# Nanobody side chains against a Pseudomonas DUF1799 domain-containing protein

Target, the DUF1799 protein or one domain of it: MTPTDLPEQTVEVWPDAWPAFRLFEALGTQWRQGSGRPTGLDYGVVPAVASMLGIDRHALAALFSDLRVMEAEALAAMAETAE

Starting nanobody (both chains numbered sequentially): QVQLQESGGGLVQPGGSLRLSCAASGSISKLLYVGWYRQDPGKGRELVALIFINGSTVYAGSVKGRFTISRDNAKNTVYLEMSSLKPEDTAVYYCNANKIDAAGILTSFWGQGTQVTVSS

Every structure and binding outcome here is a computational prediction, not a measurement.

## The CDR3 loop

The first candidate combines A102→I and G104→L, and is predicted to bind more weakly than the parent sequence, here the starting design. Binder A102 rests against target A82, while G104 only grazes target G28, W31, P38 and M78. Bulkier side chains may not fit here, but the variant cannot be placed reliably enough to tell.

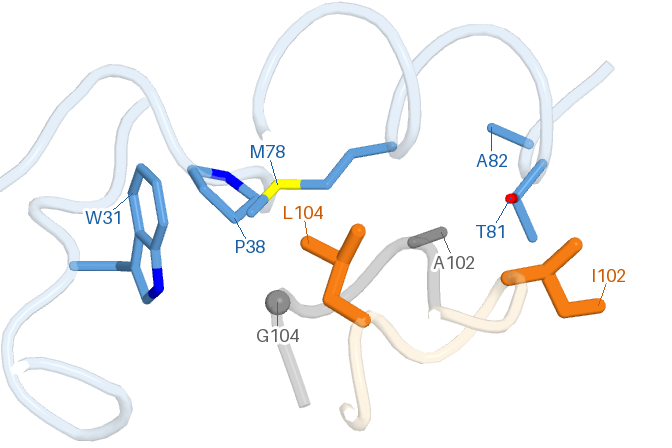
G104→L and A102→I overlaid on the parent pose, with old side chains gray, new ones orange, and target W31, P38, M78, T81 and A82 blue. Dashes in these pictures mark polar contacts in a single prediction; a bond that most other predictions lack is treated as absent in the text.

Following D101→G, the target is expected to be bound about as well as before. Binder D101 only brushes target M78 and T81, so there may be little to lose, although the variant's pose is uncertain. D101 stays.

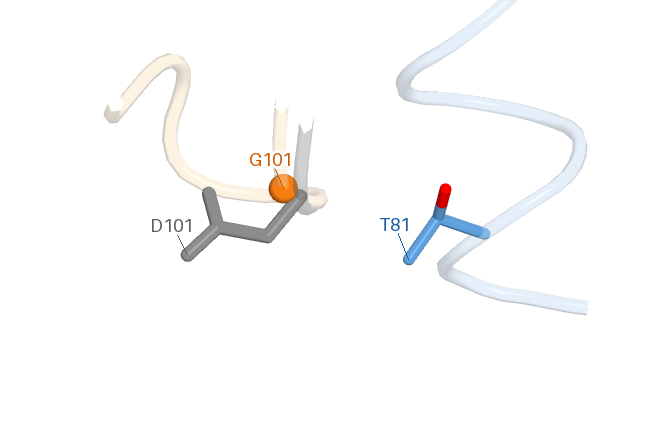
D101→G beside target T81.

The modelled grip loosens with G104→I alone. No dependable pose emerges, but both candidates that enlarge this glycine fare worse. That suggests limited room near target W31, P38 and M78, or a loop shape that needs glycine's flexibility.

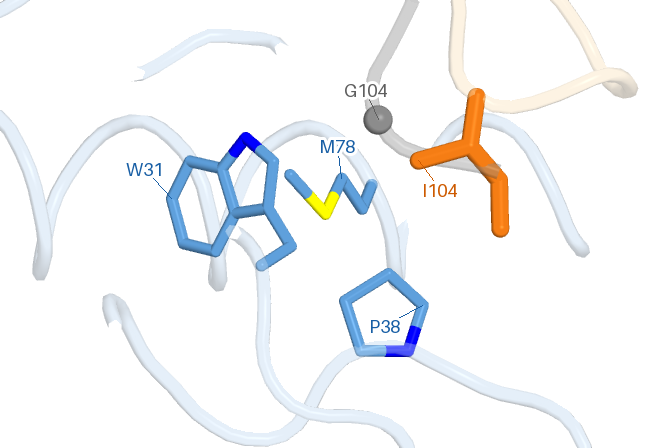
G104→I overlaid on the parent pose, with target W31, P38 and M78.

## CDR2 and the target helix around E73

The candidate carrying N54→R and V58→I is predicted to bind more tightly than the parent sequence, and both replacements are kept. Binder N54 hydrogen-bonds to target E73; R54 holds E73 through a backbone hydrogen bond and also reaches target A76. Binder position 58 trades target W18 for A17, F21 and M70, a nonpolar patch that suits isoleucine. Elsewhere, binder K30 meets target E80, and binder Y33 and I53 gain hydrogen bonds to target E25 and E73, respectively. Neither replacement can take sole credit.

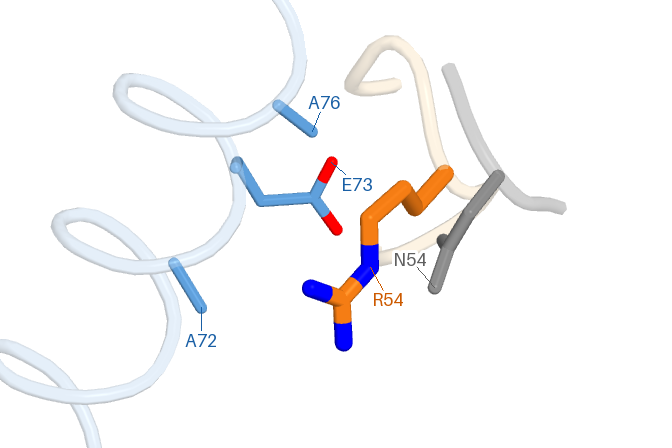
N54→R with target A72, E73 and A76.

Set against this new parent sequence, F52→M with D101→E shows inferior computed binding. The binder's F52 ring lies against target F21, M70 and E73, and methionine gives up F21, while binder E101 remains peripheral. The pose moves, and binder I58 also loses target F21. The missing ring is a plausible cause, though it is not tested alone.

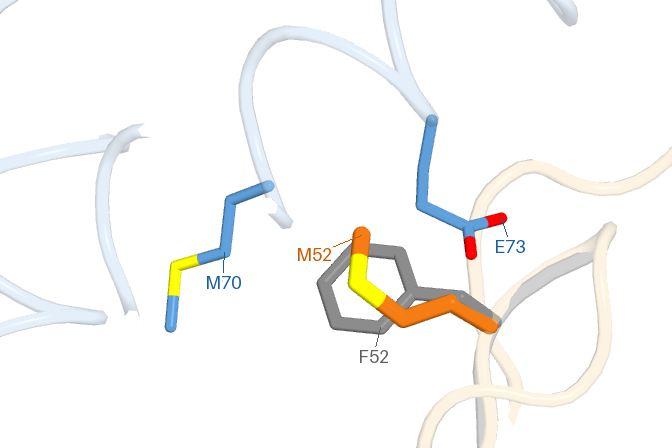
F52→M with target M70 and E73, the old binder overlaid on the new pose.

With S56→A introduced, predicted affinity holds steady. Binder S56 hydrogen-bonds to target E73, whereas alanine merely skims target V11, V69 and E73. Those bonds apparently add little, perhaps because water serves equally well as a partner. The replacement is not kept.

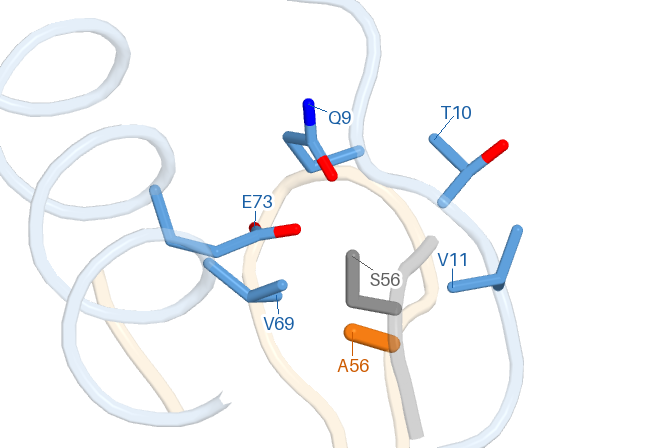
S56→A with target Q9, T10, V11, V69 and E73.

Next comes S56→Y, which is modelled to bind more strongly than the parent sequence. The ring spreads over target V69, M70 and E73, and the tyrosine hydrogen-bonds to target D66. Covering more of the helix probably explains the gain, which comes even though binder Y33 loses its bond to target E25. Y56 is carried forward.

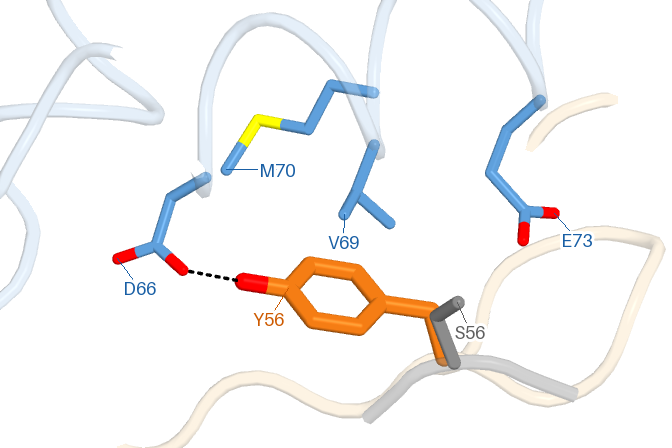
S56→Y with target D66, V69, M70 and E73.

## The edges of the interface

After Y59→W, the target should be bound as well as by the parent sequence, according to the prediction. Binder Y59 hardly reaches target W18, and tryptophan makes similarly faint contact with target D16 and A17, so the larger ring seems to bury little. The bond from binder Y33 to target E25 returns without evident benefit. Y59 stays.

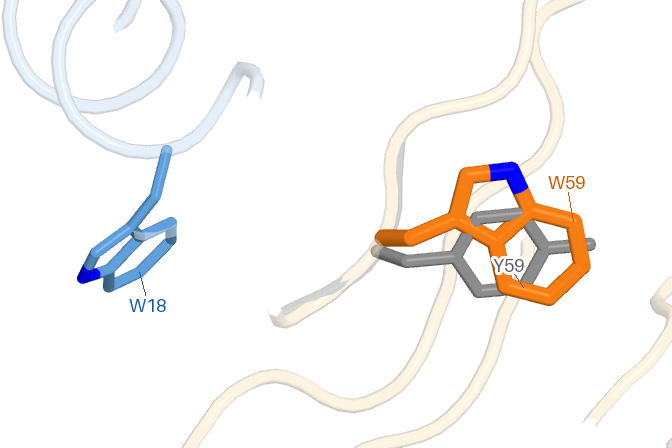
Y59→W beside target W18.

The computed grip neither tightens nor loosens with A102→K. In these models, both side chains sit at the fringe of target P38, M78, T81 and A82, where lysine can presumably leave its charge in water. A102 stays.

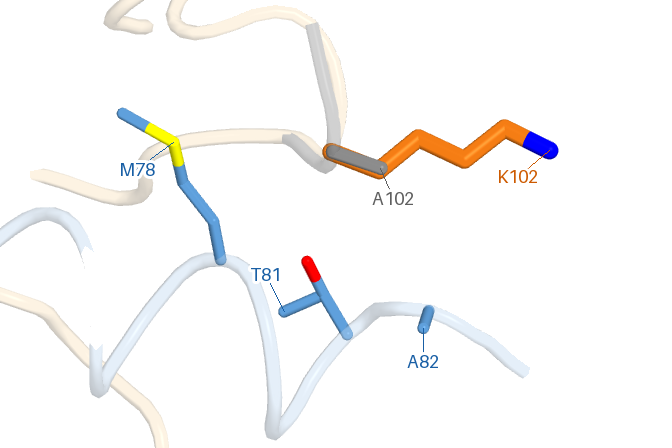
A102→K with target M78, T81 and A82.

## CDR2 and CDR3 around target F21 and M70

The variant pairing F52→M with A102→G is predicted to bind less tightly than the parent sequence. Binder G102 gains a backbone hydrogen bond to target T81, but M52 again keeps target M70 and E73 while losing F21. Seeing the same loss alongside a different second replacement strengthens the suspicion that methionine is a poor substitute for this ring.

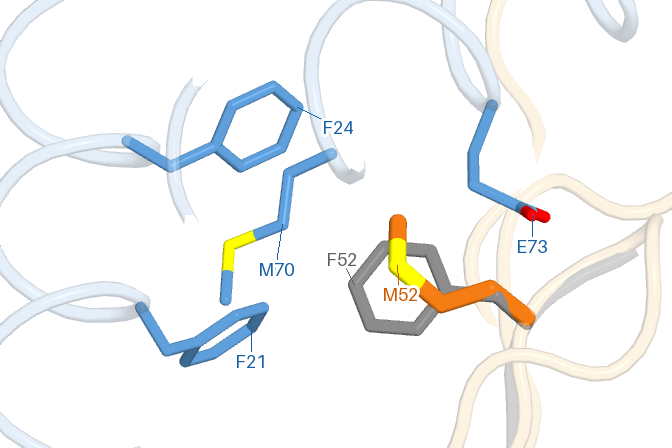
F52→M with target F21, F24, M70 and E73.

Compared with the parent sequence, the combination of L50→R, R54→S and I58→F has far inferior modelled binding. Binder R50 stays on target F21 and adds a salt bridge to E25. Binder S54 hydrogen-bonds to target E73 but lacks arginine's salt bridge and packing, and F58 loses target M70. The binder also shifts, taking its Y33 off target F21. A charge beside that aromatic patch, or crowding at position 58, could be responsible.

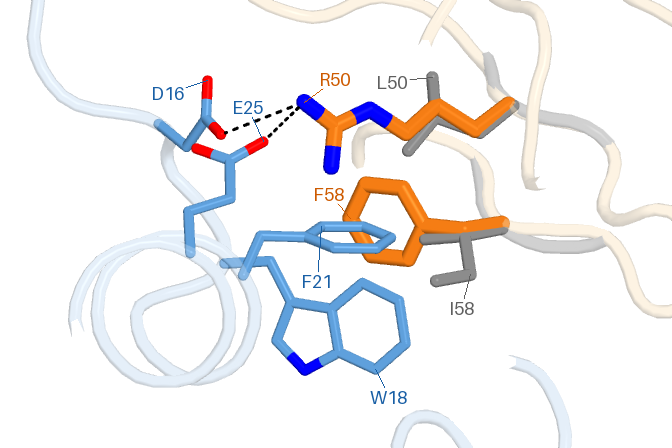
I58→F and L50→R with target D16, W18, F21 and E25, the old binder overlaid on the new pose.

With Y56→N and K99→T introduced, expected affinity falls. Binder N56 touches target V69 and hydrogen-bonds to E73, but no longer reaches D66 or M70, and the pose changes. Binder K99 only grazes target T81, and T99 has no lasting contact. The shorter side chain at 56 is therefore the likelier cause.

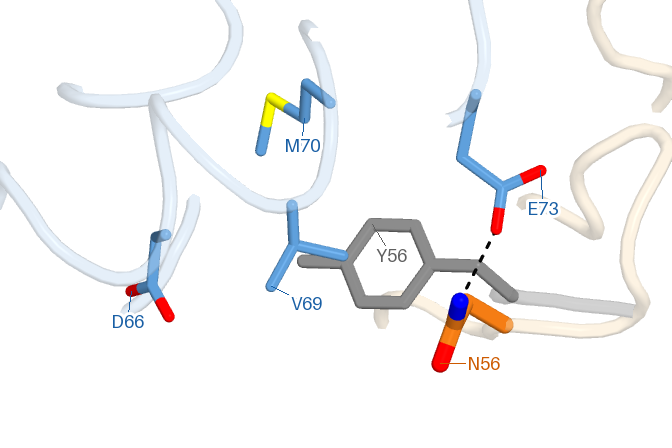
Y56→N with target D66, V69, M70 and E73.

Another candidate combines F52→Y, Y56→R and A103→I, and is predicted to bind more strongly than the parent sequence. All three are kept. Binder Y52 holds target M70 and E73 and exchanges F21 for V69. Binder R56 retains only target V69, and I103 lightly touches target W31 and P38.

As the nanobody resettles, its L50 moves from target F21 to W18, its N98 picks up target F21, and its I100 gains target F24. The benefit may lie in this overall rearrangement. Position 52 can apparently give up F21 when other residues cover it.

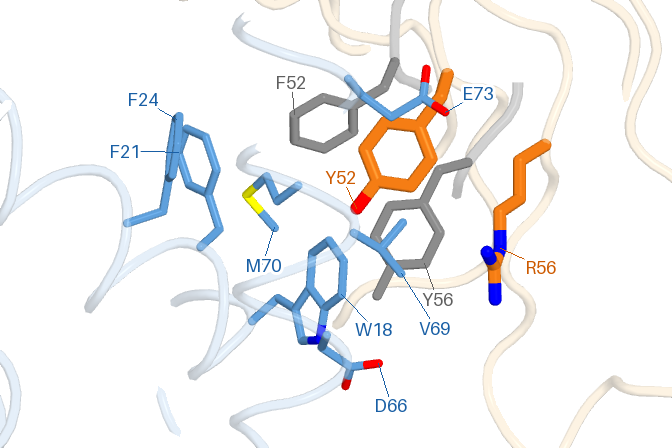
F52→Y and Y56→R with target W18, F21, F24, D66, V69, M70 and E73.

Following R54→S and N98→I, the target is expected to be bound better than by the parent sequence, and both are carried forward. Binder S54 gives up arginine's salt bridge to target E73 and its contact with A76, but hydrogen-bonds to E73 through backbone and side chain. Binder I98 meets target F21 just as asparagine does, with a nonpolar surface that should suit the ring better. Their contributions cannot be separated, but S54 also appears in a much weaker candidate above, so a poor combination need not rule out each of its parts.

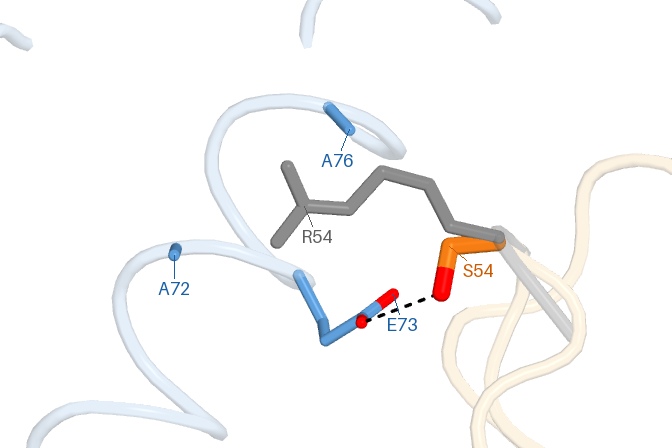
R54→S with target A72, E73 and A76.

## CDR1 and its neighbours along target M70 to A82

With L32→I and I105→L, the predicted grip loosens sharply. Binder I32 touches target F24, E73 and A74 just as leucine does, and position 105 has no stable contact either way. Contacts at the replaced positions do not explain the drop. One indirect clue is that binder I53 comes away from target E73, A77 and E80, although binder K30 gains hydrogen bonds to target M78 and E80.

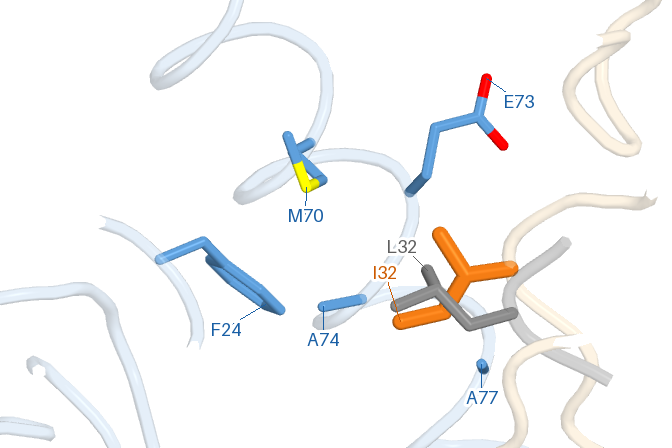
L32→I with target F24, M70, E73, A74 and A77.

The variant with L32→Y and Y52→W is computed to bind far less tightly than the parent sequence. Both positions keep their partners, while binder Y32 adds target M70 and A77, and binder W52 adds target W18. These extra contacts do not account for the outcome. Binder I53 again loses target E73, so the larger rings may disturb a close fit.

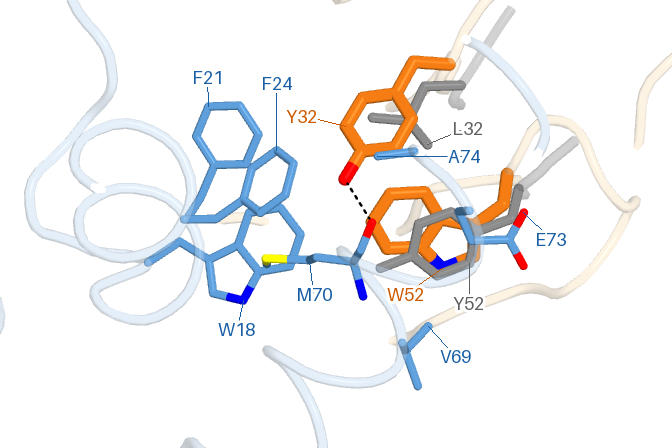
L32→Y and Y52→W with target W18, F21, F24, V69, M70, E73 and A74.

Set against the parent sequence, Y52→S with I53→K gives much poorer predicted binding. Binder Y52 covers target V69, M70 and E73, and binder I53 lies along target E73, A76, A77 and E80. Their replacements offer only a hydrogen bond to E73 and a salt bridge to E80, respectively, and the pose moves. These polar links seem unable to make up for the lost packing.

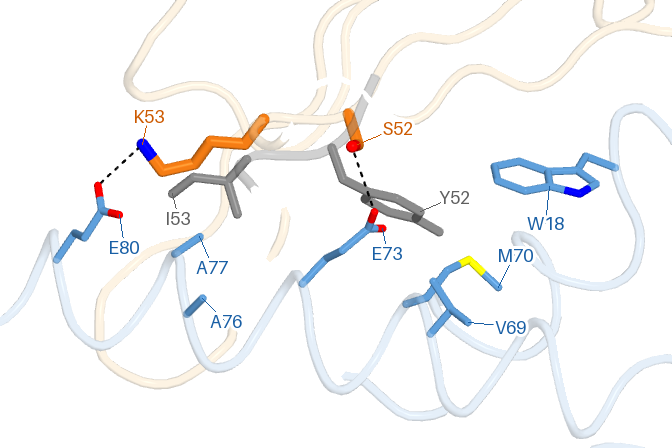
I53→K and Y52→S with target W18, V69, M70, E73, A76, A77 and E80.

With Y33→L, S54→Y and A102→V introduced, modelled affinity falls steeply. Binder L33 keeps target F21 but loses W18. Binder Y54 abandons the hydrogen bonds to target E73 for contact with A76 and a bond to E80, while V102 adds target T81 to A82. The shifted pose also separates framework R45 and L47 from target W14 and W18. Losing the hold on W18 and E73 may outweigh the additions.

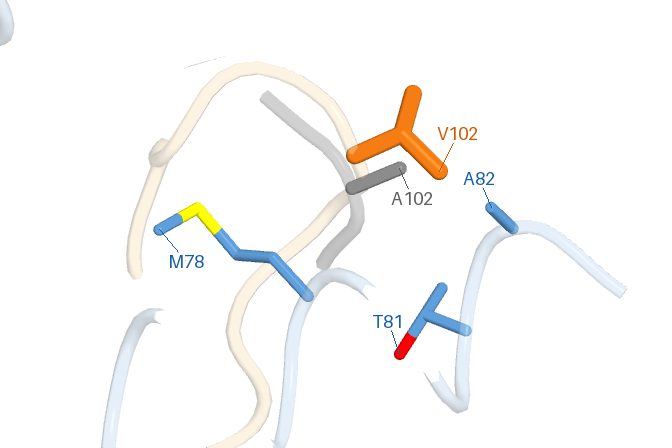
A102→V with target M78, T81 and A82.

## The interface as a whole

The best design carries F52→Y, N54→S, S56→R, V58→I, N98→I and A103→I relative to the start, and is predicted to bind far better, with a confidently modelled interface.

Its sequence: QVQLQESGGGLVQPGGSLRLSCAASGSISKLLYVGWYRQDPGKGRELVALIYISGRTIYAGSVKGRFTISRDNAKNTVYLEMSSLKPEDTAVYYCNAIKIDAIGILTSFWGQGTQVTVSS

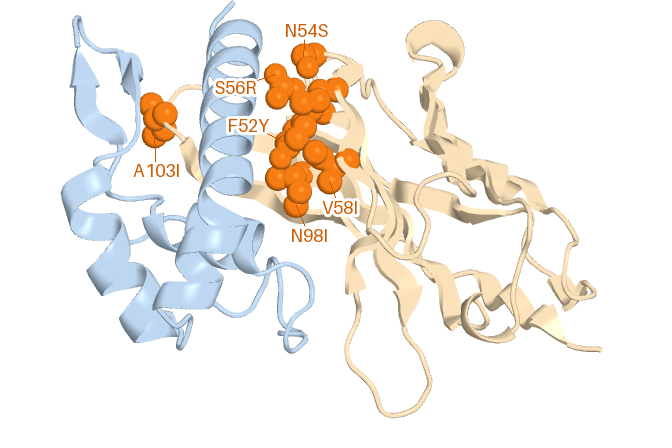
The whole final complex, with the target pale blue, the binder pale orange and side chains that differ from the start as orange spheres.

The predictions favor nonpolar and aromatic cover for target W18, F21 and F24, supplied by binder L32, Y33, L47, L50, I98, I100 and L106. Along the target helix from V69 to A82, they favor binder L32, Y52, I53 and I100. Target E73 also has polar partners, with hydrogen bonds from the small binder S54 and a salt bridge from R56. At the edge, framework R45 pairs with target E12 and leans on W14.

Binder position 56 does best with a long-reaching side chain such as tyrosine or arginine, while the single replacements at 59, 101 and 102 bring no predicted gain. The predictions disfavor bulk at 104. They also disfavor combinations that replace L32, Y33 or I53, put arginine at 50, or give 52 methionine, serine or tryptophan, though none of these changes is isolated. Above all, they favor preserving the close nonpolar fit, even when disturbing it would add a hydrogen bond or salt bridge.